# Edits to a nanobody against N-(5'-phosphoribosyl)anthranilate isomerase

The target is N-(5'-phosphoribosyl)anthranilate isomerase from Selenomonadaceae.

Target sequence: MLVKICGIKTNEAADAVVEGNGDFLGMIFVKGRKRYLDPGLAEGISSKHKSIKKVGVFLDEDLERVNTIADFTCIDYVQLHGHESAEYASKIGLPVIKAFRWHDDFDVEAINKYPCEIVLIESFNKKTNGGTGEVFNWHEAAKEIKMIKKPVLIAGGITEDNIFELKELFPDDNIGVDVSSSLEINNCKSPEKIRSFLKKSKGI

Starting nanobody, numbered sequentially along the chain: QVQLQESGGGLVQPGGSLRLSCAASGSISSIKFMGWYRQPPGKQREWVATIAKNGEIFYADSVKGRFAISRDNAKNTVYLQMNDLKPEDTAVYYCNARSGTSRSWGQGTQVTVSS

This is the structural model for those sequences.
């Protein structure tokens, strides 16, 4: 199972991802977000952690600025988390992770045509009567997600407690996870939680 | 083989200003980024500001609004205008240049902010 740990802001958290054999280390370049990381600090983390794939996360950013930050920070992947067009994505000089929000009108054909190497599916923030949004979204989304012809990362509400349920829904698929907030203590990434999560997730 | 020479450091009172200069020479045509790092007493070197070849500028939050990085392409020189200086800005300031995977550092210039 591929595991991406997102919202990394410190060398100590990055160390934990590497020690736990995480597949991707995510750094957020979206100003105004709680987990935003200054590009110069990101470059410092990249230079110390060359063995792991680094992902830079952007939201509807100017193309030239994305490419400049990507080059400066030495990331390996660009994650587009907004409404970036296929044409925009095709001009990125690195492999692309494209985030899509799951919803009732989910367009698998458009997702399969989008010029990205990895698809990220995040749970939609709508609540339904009678259950948690994350569990409900996975079961409803499973048929459509299985029709995606690229590697898929599932994001939103992933924890040590629910990761087995996700694996049972996708036993034969190349499905991974993207995890952030459940690995935090007081809004800071916890190296201990990262290690614990990776031990469980990489063990299954 | 890029050589970097910093200048303009010194002693200044809190609230004062200094302008640092970094002249680049040697194999400068491939430089993509130039910038400033600083090493406060007893601490690790930390990033301050960077200017890209295409003119894009990045600042650390701790200096944003007080420091301004600029470039004179005719002189192959990068400047750091430091305003409203604080005691915590006391450090050795290093110029940095990067081309591809190669990084070059200057020898540093001391900035001391003290009342």
């Amino acid at each position: 199972m591929l595991v991406k740990i997102c919202g990394i802001k410190t060398n100590e958290a990055a160390d934990a991802v590497v020690e736990g054999n995480g597949d991707f280390l995510g750094m957020i370049f979206v100003k105004g977000r709680k987990r935003y990381l200054d590009p110069g600090l990101a470059e410092g983390i990249s230079s110390k952690h060359k063995s792991i794939k680094k992902v830079g996360v952007f939201l509807d950013e100017d193309l030239e600025r994305v490419n400049t930050i990507a080059d400066f920070t030495c990331i390996d992947y660009v994650q587009l988390h907004g409404h970036e067009s296929a044409e925009y994505a095709s001009k990125i000089g690195l492999p692309v992770i494209k985030a899509f929000r799951w919803h009732d009108d989910f367009d698998v054909e458009a997702i399969n045509k989008y010029p990205c190497e990895i698809v990220l599916i995040e749970s939609f923030n709508k609540k339904t009567n009678g259950g948690t949004g994350e569990v409900f979204n996975w079961h409803e989304a499973a048929k459509e997600i299985k029709m995606i012809k690229k590697p898929v990362l599932i994001a939103g509400g992933i924890t040590e407690d629910n990761i087995f349920e996700l694996k049972e829904l996708f036993p034969d698929d190349n499905i991974g996870v993207d995890v952030s907030s459940s690995l935090e203590i007081n809004n800071c990434k916890s190296p201990e939680k990262i290690r614990s999560f990776l031990k469980k997730s990489k063990g299954i | 083989q890029v050589q970097l020479q910093e200048s303009g450091g010194g002693l200044v009172q809190p609230g004062g200003s200094l302008r640092l200069s970094c002249a680049a020479s040697g194999s400068i045509s491939s430089i993509k980024f130039m910038g400033w790092y600083r090493q406060p007493p007893g601490k690790q070197r930390e990033w301050v500001a960077t200017i890209a070849k295409n003119g894009e500028i990045f600042y650390a939050d701790s200096v944003k609004g007080r420091f301004a990085i600029s470039r004179d392409n005719a002189k192959n020189t990068v400047y750091l205008q430091m305003n409203d200086l604080k005691p915590e800005d006391t450090a050795v300031y290093y110029c940095n240049a990067r081309s591809g995977t190669s990084r070059s550092w200057g020898q540093g210039t001391q900035v001391t902010v003290s009342s």

All structures and binding outcomes here come from prediction, and none has been measured.

1. The first edit is Asn54Tyr, in CDR2 of the nanobody, where the asparagine hydrogen-bonds to the target's Glu64 and Thr68. Asn54Tyr is expected to weaken binding considerably. The tyrosine finds no lasting partner, and although the binder's Tyr37 gains a hydrogen bond to target Glu43, its Asp61 loses a backbone hydrogen bond to target Asp38. A bulky ring probably cannot reproduce the short amide's bonding geometry. The starting design remains the parent sequence.

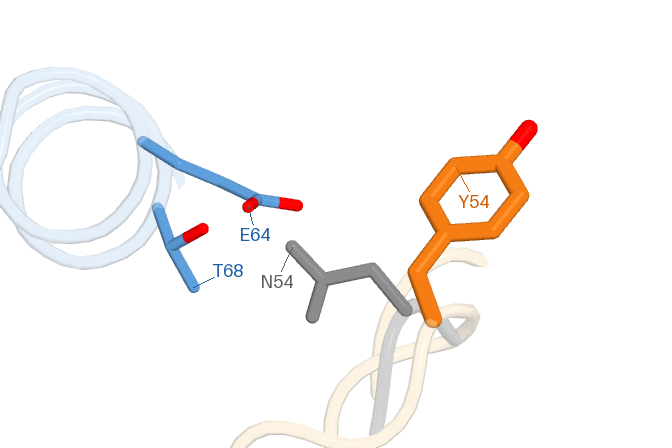
Asn54Tyr beside Glu64 and Thr68, with the old side chain in gray, the new one in orange and target residues in blue. Here and below, any dashes link polar atoms that lie close in one sampled model; the text counts only contacts that most of the models share.

2. Ser99Thr adds a methyl group to a CDR3 residue that has no stable contact with the target. The variant's predicted affinity is about the same as that of the parent sequence. The threonine also stays clear of the target, which may explain the indifference, though the binder's neighboring Arg98 picks up a salt bridge to target Asp71. Ser99 stays.

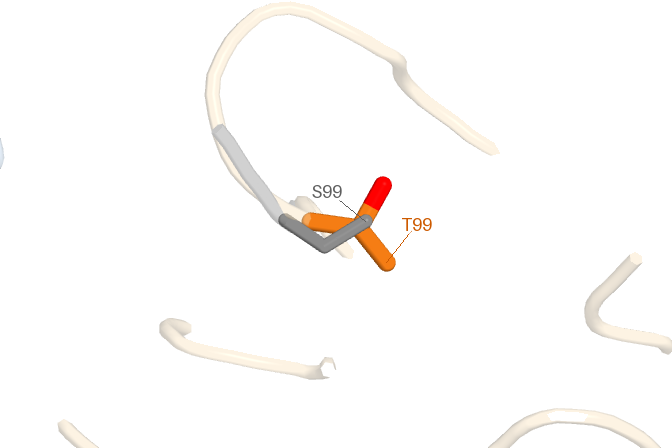
Ser99Thr, with no target residue near enough to draw.

3. Phe33Met replaces a CDR1 ring that lies against Asp71 and Phe72 on a target helix. The variant's modelled grip on the target is far looser than before. No reliable bound arrangement emerges, so there are no new contacts to interpret. Methionine is hydrophobic too, which suggests that the ring's flat, rigid shape matters. The edit is dropped.

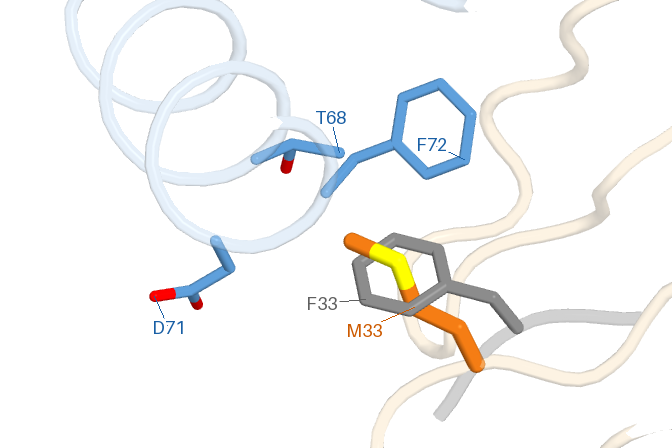
Phe33Met with the target's Thr68, Asp71 and Phe72.

4. Arg98Glu reverses a charge in CDR3. The arginine forms a salt bridge with target Glu43, hydrogen-bonds to the backbone of Asp71 and Phe72, and rests against Phe72. With this edit, the complex is predicted to form about as readily as before. Yet the glutamate keeps none of those interactions and sits near the like charge of Glu43. The contacts do not explain this tolerance, and the parent sequence keeps Arg98.

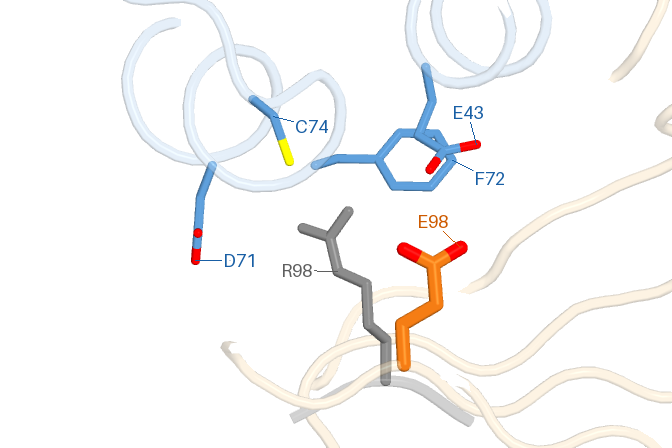
Arg98Glu with the target's Glu43, Asp71, Phe72 and Cys74.

5. Lys32Tyr changes the CDR1 lysine that pairs with the target's Asp71. If the binder takes on this edit, its predicted engagement with the target is severely impaired. The variant has no dependable docking position. Tyrosine cannot supply a positive charge, so loss of the salt bridge is the likely cause, and Lys32 is retained.

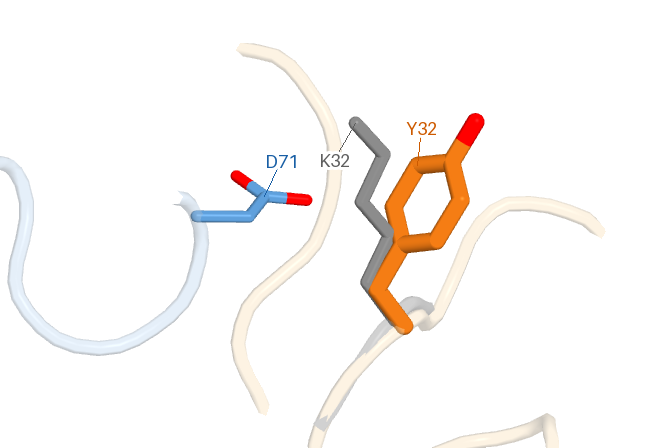
Lys32Tyr near target Asp71, with the variant laid onto the pose of the parent sequence.

6. Thr50Val swaps a hydroxyl for a methyl on a CDR2 residue that touches target Phe72. The edit is expected to weaken binding. Valine still reaches Phe72, but the binder's Asp61 loses its backbone bond to target Asp38. Since the two side chains are nearly the same size, the hydroxyl may help set how this face of the nanobody sits. Thr50 stays.

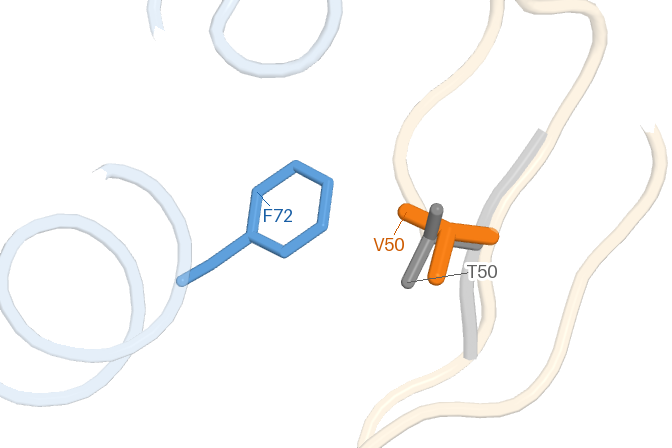
Thr50Val next to the target's Phe72.

7. Gly100Glu puts an acidic side chain at a CDR3 position with no steady hold on the target. The variant's computed affinity is higher than that of the parent sequence. The glutamate makes no lasting contact either, so the interface offers no explanation. Replacing a flexible glycine might steady the loop, but that is conjecture. This variant becomes the parent sequence.

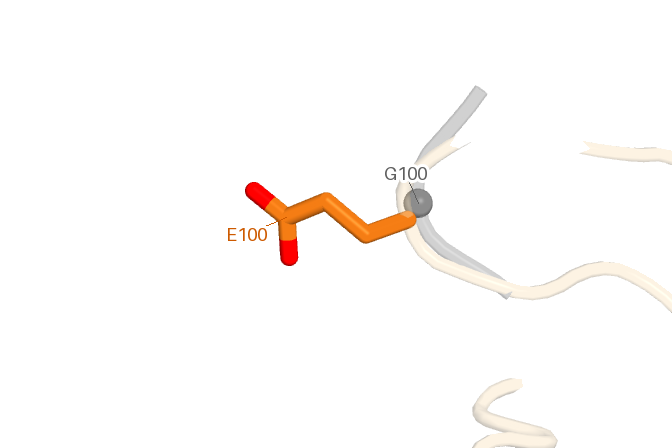
Gly100Glu, with no target residue close enough to show.

8. Asn54Asp turns the binder's amide that bonds to target Glu64 and Thr68 into a carboxylate of similar size. The variant's predicted grip is much looser than before. Aspartate keeps the bond to Thr68 but loses the one to Glu64, plausibly because it has no side-chain hydrogen to donate and brings a negative charge toward another acid. Together with the tyrosine result, this points to a preference for a small, neutral, polar group. Asn54 is kept.

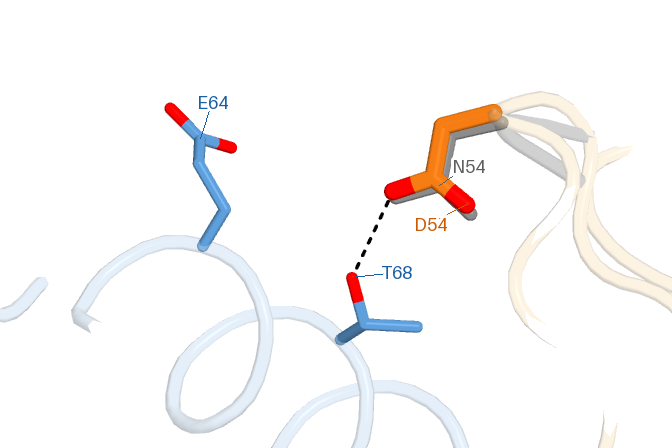
Asn54Asp with the target's Glu64 and Thr68.

9. Lys32Leu puts a branched hydrocarbon in place of the binder's salt-bridge partner for target Asp71. With this edit, the complex is expected to form far less readily. As with tyrosine, the prediction settles on no credible bound arrangement. Aromatic and aliphatic replacements both remove the positive charge, which strengthens the inference that the ion pair matters. The edit is discarded.

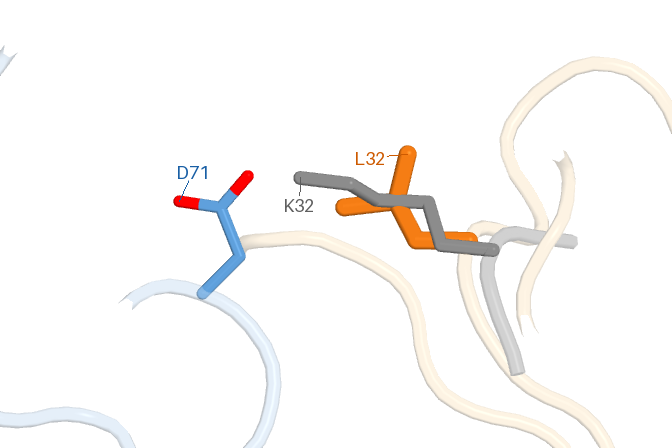
Lys32Leu beside the target's Asp71.

10. Phe58Tyr adds a hydroxyl to a CDR2 ring that, in the current parent sequence, sits against the target's Pro39, Thr68, Ile69 and Phe72. If the binder takes on this edit, its modelled engagement is badly impaired. Tyrosine keeps its contacts with Pro39, Ile69 and Phe72 but leaves Thr68, and it gains no hydrogen bond. This largely nonpolar patch probably has little room for a longer side chain with a polar tip. The parent sequence is unchanged.

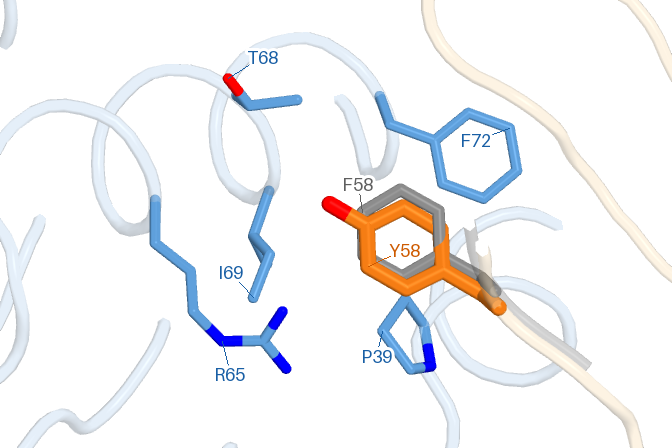
Phe58Tyr among the target's Pro39, Arg65, Thr68, Ile69 and Phe72.

11. Glu56Val replaces a CDR2 glutamate that lies along target Arg65 and Thr68 and forms a salt bridge with Arg65. Glu56Val is expected to improve binding. The valine nestles against target Glu64 and Thr68, and the backbone of the binder's Ile57 gains a hydrogen bond to Arg65, while its Asn54 gives up the bond to Glu64. A compact, uncharged side chain may let the strand settle against the helix, repaying the lost ion pair. Val56 joins Glu100 in the parent sequence.

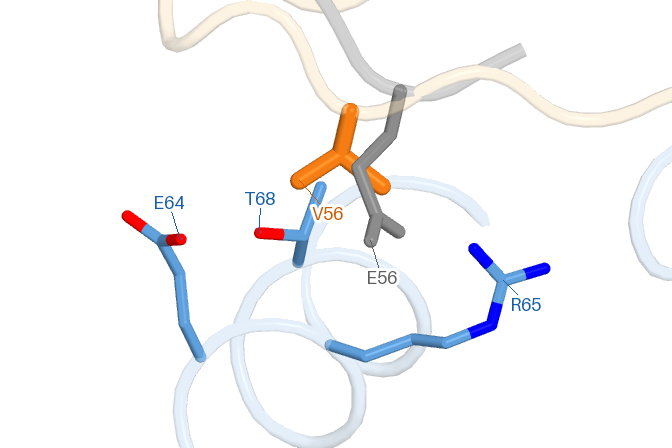
Glu56Val with the target's Glu64, Arg65 and Thr68.

12. Phe33Leu substitutes a smaller aliphatic side chain for the CDR1 ring that covers target Asp71 and Phe72. The variant's predicted affinity is far lower than that of the parent sequence. Leucine touches Phe72 but no longer Asp71. The binder's Trp47 gains contact with Phe72 and its Asn54 bonds to Glu64 again, but the backbone bonds from Ile57 to target Arg65 and from Asp61 to target Asp38 disappear. The interface seems to shift without the broad ring, so Phe33 stays.

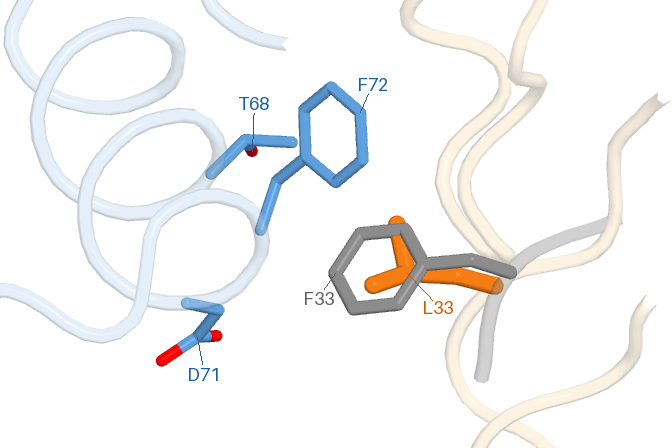
Phe33Leu with the target's Thr68, Asp71 and Phe72.

13. Ala52Ser adds a hydroxyl to a CDR2 residue that only grazes target Thr68. The variant's computed grip is looser than before. Serine makes equally marginal contact, while the binder's nearby Asn54 loses its hydrogen bond to Thr68. The new hydroxyl may disturb the turn that positions the asparagine. Ala52 is retained.

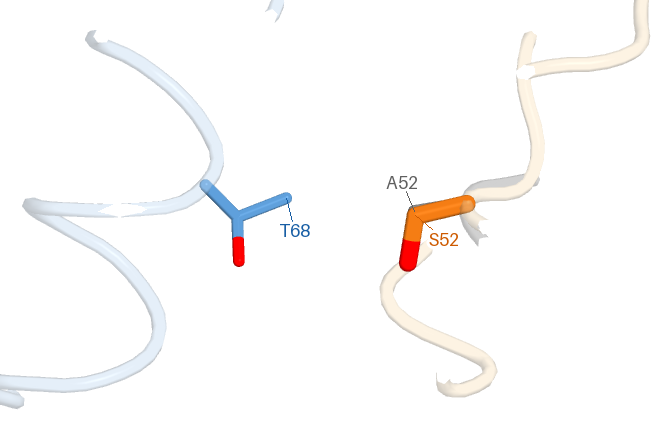
Ala52Ser near the target's Thr68.

14. Thr50Trp places a large indole where the binder's threonine meets target Phe72. With this edit, the complex is predicted to form much less readily. Tryptophan still contacts Phe72, and the binder's Asn54 recovers its bond to target Glu64, but the backbone bond between binder Asp61 and target Asp38 is lost, as it was with valine. Both replacements remove the hydroxyl, and the added bulk may account for the heavier penalty here. The edit is dropped.

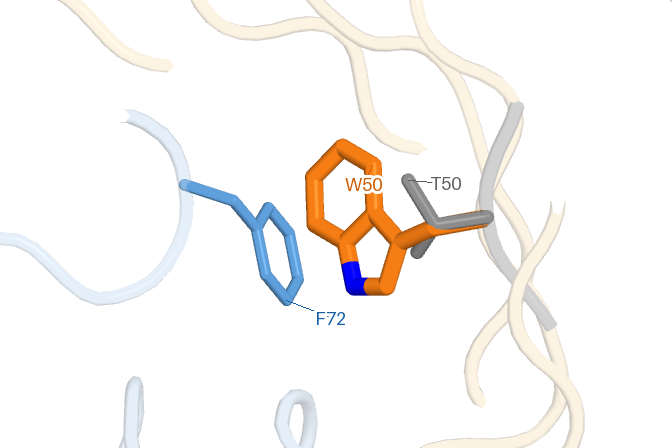
Thr50Trp against the target's Phe72.

15. Phe33Arg exchanges the binder's ring over target Asp71 and Phe72 for a long, positively charged side chain. If the binder takes on this edit, its engagement is expected to be greatly impaired. Arginine could in principle pair with Asp71, but no trustworthy bound structure results. Along with methionine and leucine, it suggests that neither charge nor general hydrophobicity stands in for the aromatic ring. Phe33 remains.

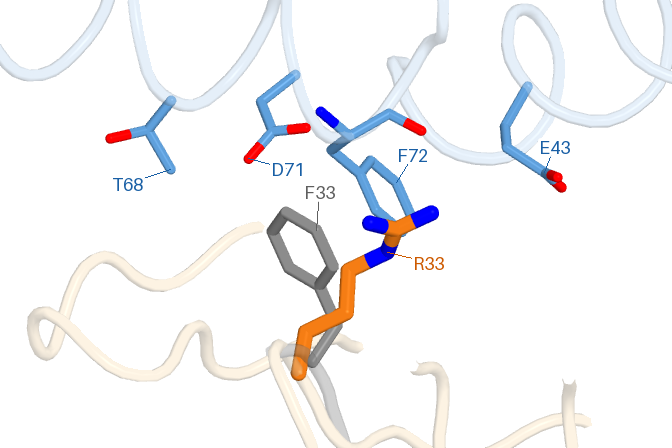
Phe33Arg with the target's Glu43, Thr68, Asp71 and Phe72, the variant laid onto the pose of the parent sequence.

16. Phe58Leu shortens a CDR2 side chain that now contacts target Pro39, Arg65, Thr68, Ile69 and Phe72. The edit is expected to improve binding. Leucine touches only Ile69 and Phe72, but the binder's framework Trp47 gains contacts with target Pro39 and Phe72. The smaller side chain may make room for the tryptophan to close in, which would also fit the poor showing of the larger tyrosine. Leu58 enters the parent sequence.

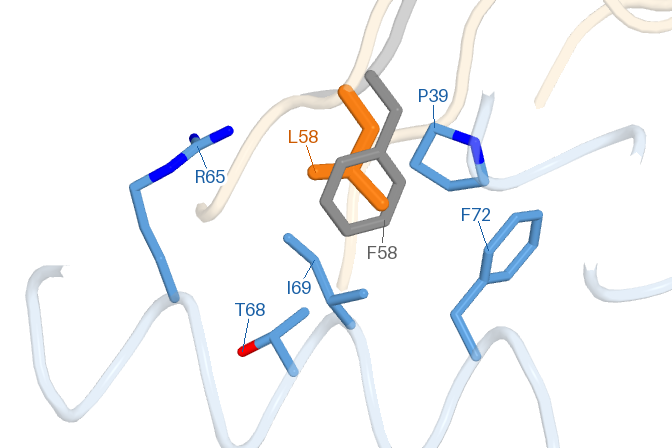
Phe58Leu among the target's Pro39, Arg65, Thr68, Ile69 and Phe72.

17. Arg103Met removes the charge from a CDR3 residue that forms a salt bridge with target Glu43. The variant's predicted affinity is essentially that of the parent sequence. Methionine makes no sustained contact, so the ion pair appears to contribute little, perhaps because water competes for both charges. Arg103 stays.

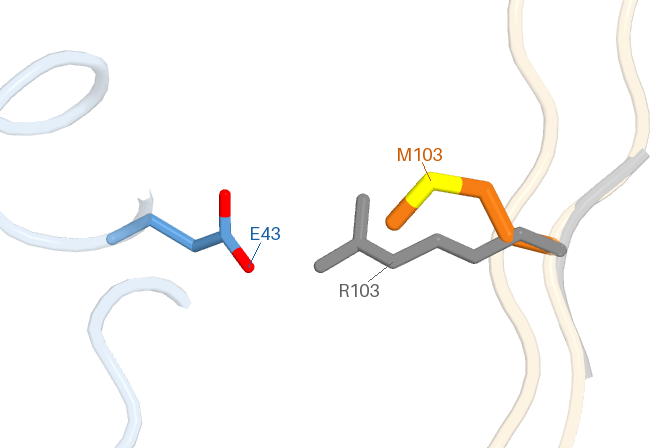
Arg103Met near the target's Glu43.

The best design overall carries Glu56Val/Phe58Leu/Gly100Glu and is predicted to bind far better than the starting nanobody, with a well-defined modelled interface.

Final sequence: QVQLQESGGGLVQPGGSLRLSCAASGSISSIKFMGWYRQPPGKQREWVATIAKNGVILYADSVKGRFAISRDNAKNTVYLQMNDLKPEDTAVYYCNARSETSRSWGQGTQVTVSS

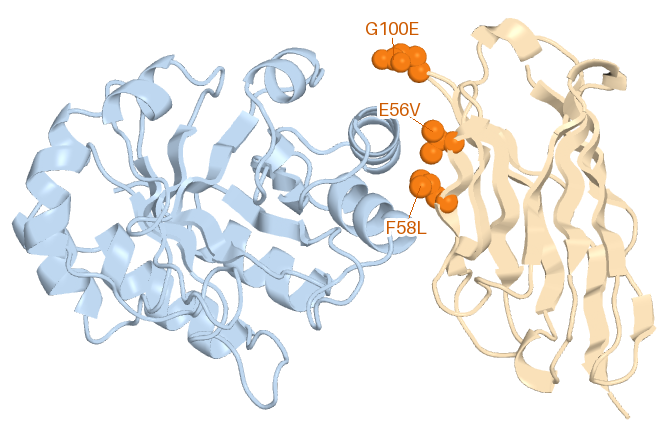
The final complex, with the target in pale blue, the binder in pale orange and the side chains that differ from the start as orange spheres.

The predictions favor a binder that covers the target's helical face from Glu64 to Phe72 and reaches across to Asp38, Pro39 and Gly40. Target Phe72 is the center, surrounded by the binder's Phe33, Trp47, Thr50, Leu58 and Arg98. In CDR1, the preference is for a positive charge at 32, facing target Asp71, and an aromatic ring at 33. Every replacement tried at either position carries a large predicted cost.

In CDR2, modest side chains fare best: threonine at 50, alanine at 52, a neutral amide at 54 to bond with target Thr68, valine at 56, and leucine at 58 against target Ile69 and Phe72. The predictions argue against bulk at 50 and 54, losing the hydroxyl at 50, an acid at 54, and added hydroxyls at 52 and 58. The backbone bond from binder Asp61 to target Asp38 looks worth preserving, since it vanishes in several variants predicted to be weaker, though no edit tests it directly.

CDR3 is more forgiving. Glutamate is favored over glycine at 100 for reasons the contacts do not reveal, and either Arg98 or Arg103 can be replaced singly with little predicted effect. Among the salt bridges, the predictions favor protecting the one from Lys32 to target Asp71, while those to target Glu43 and Arg65 appear individually expendable.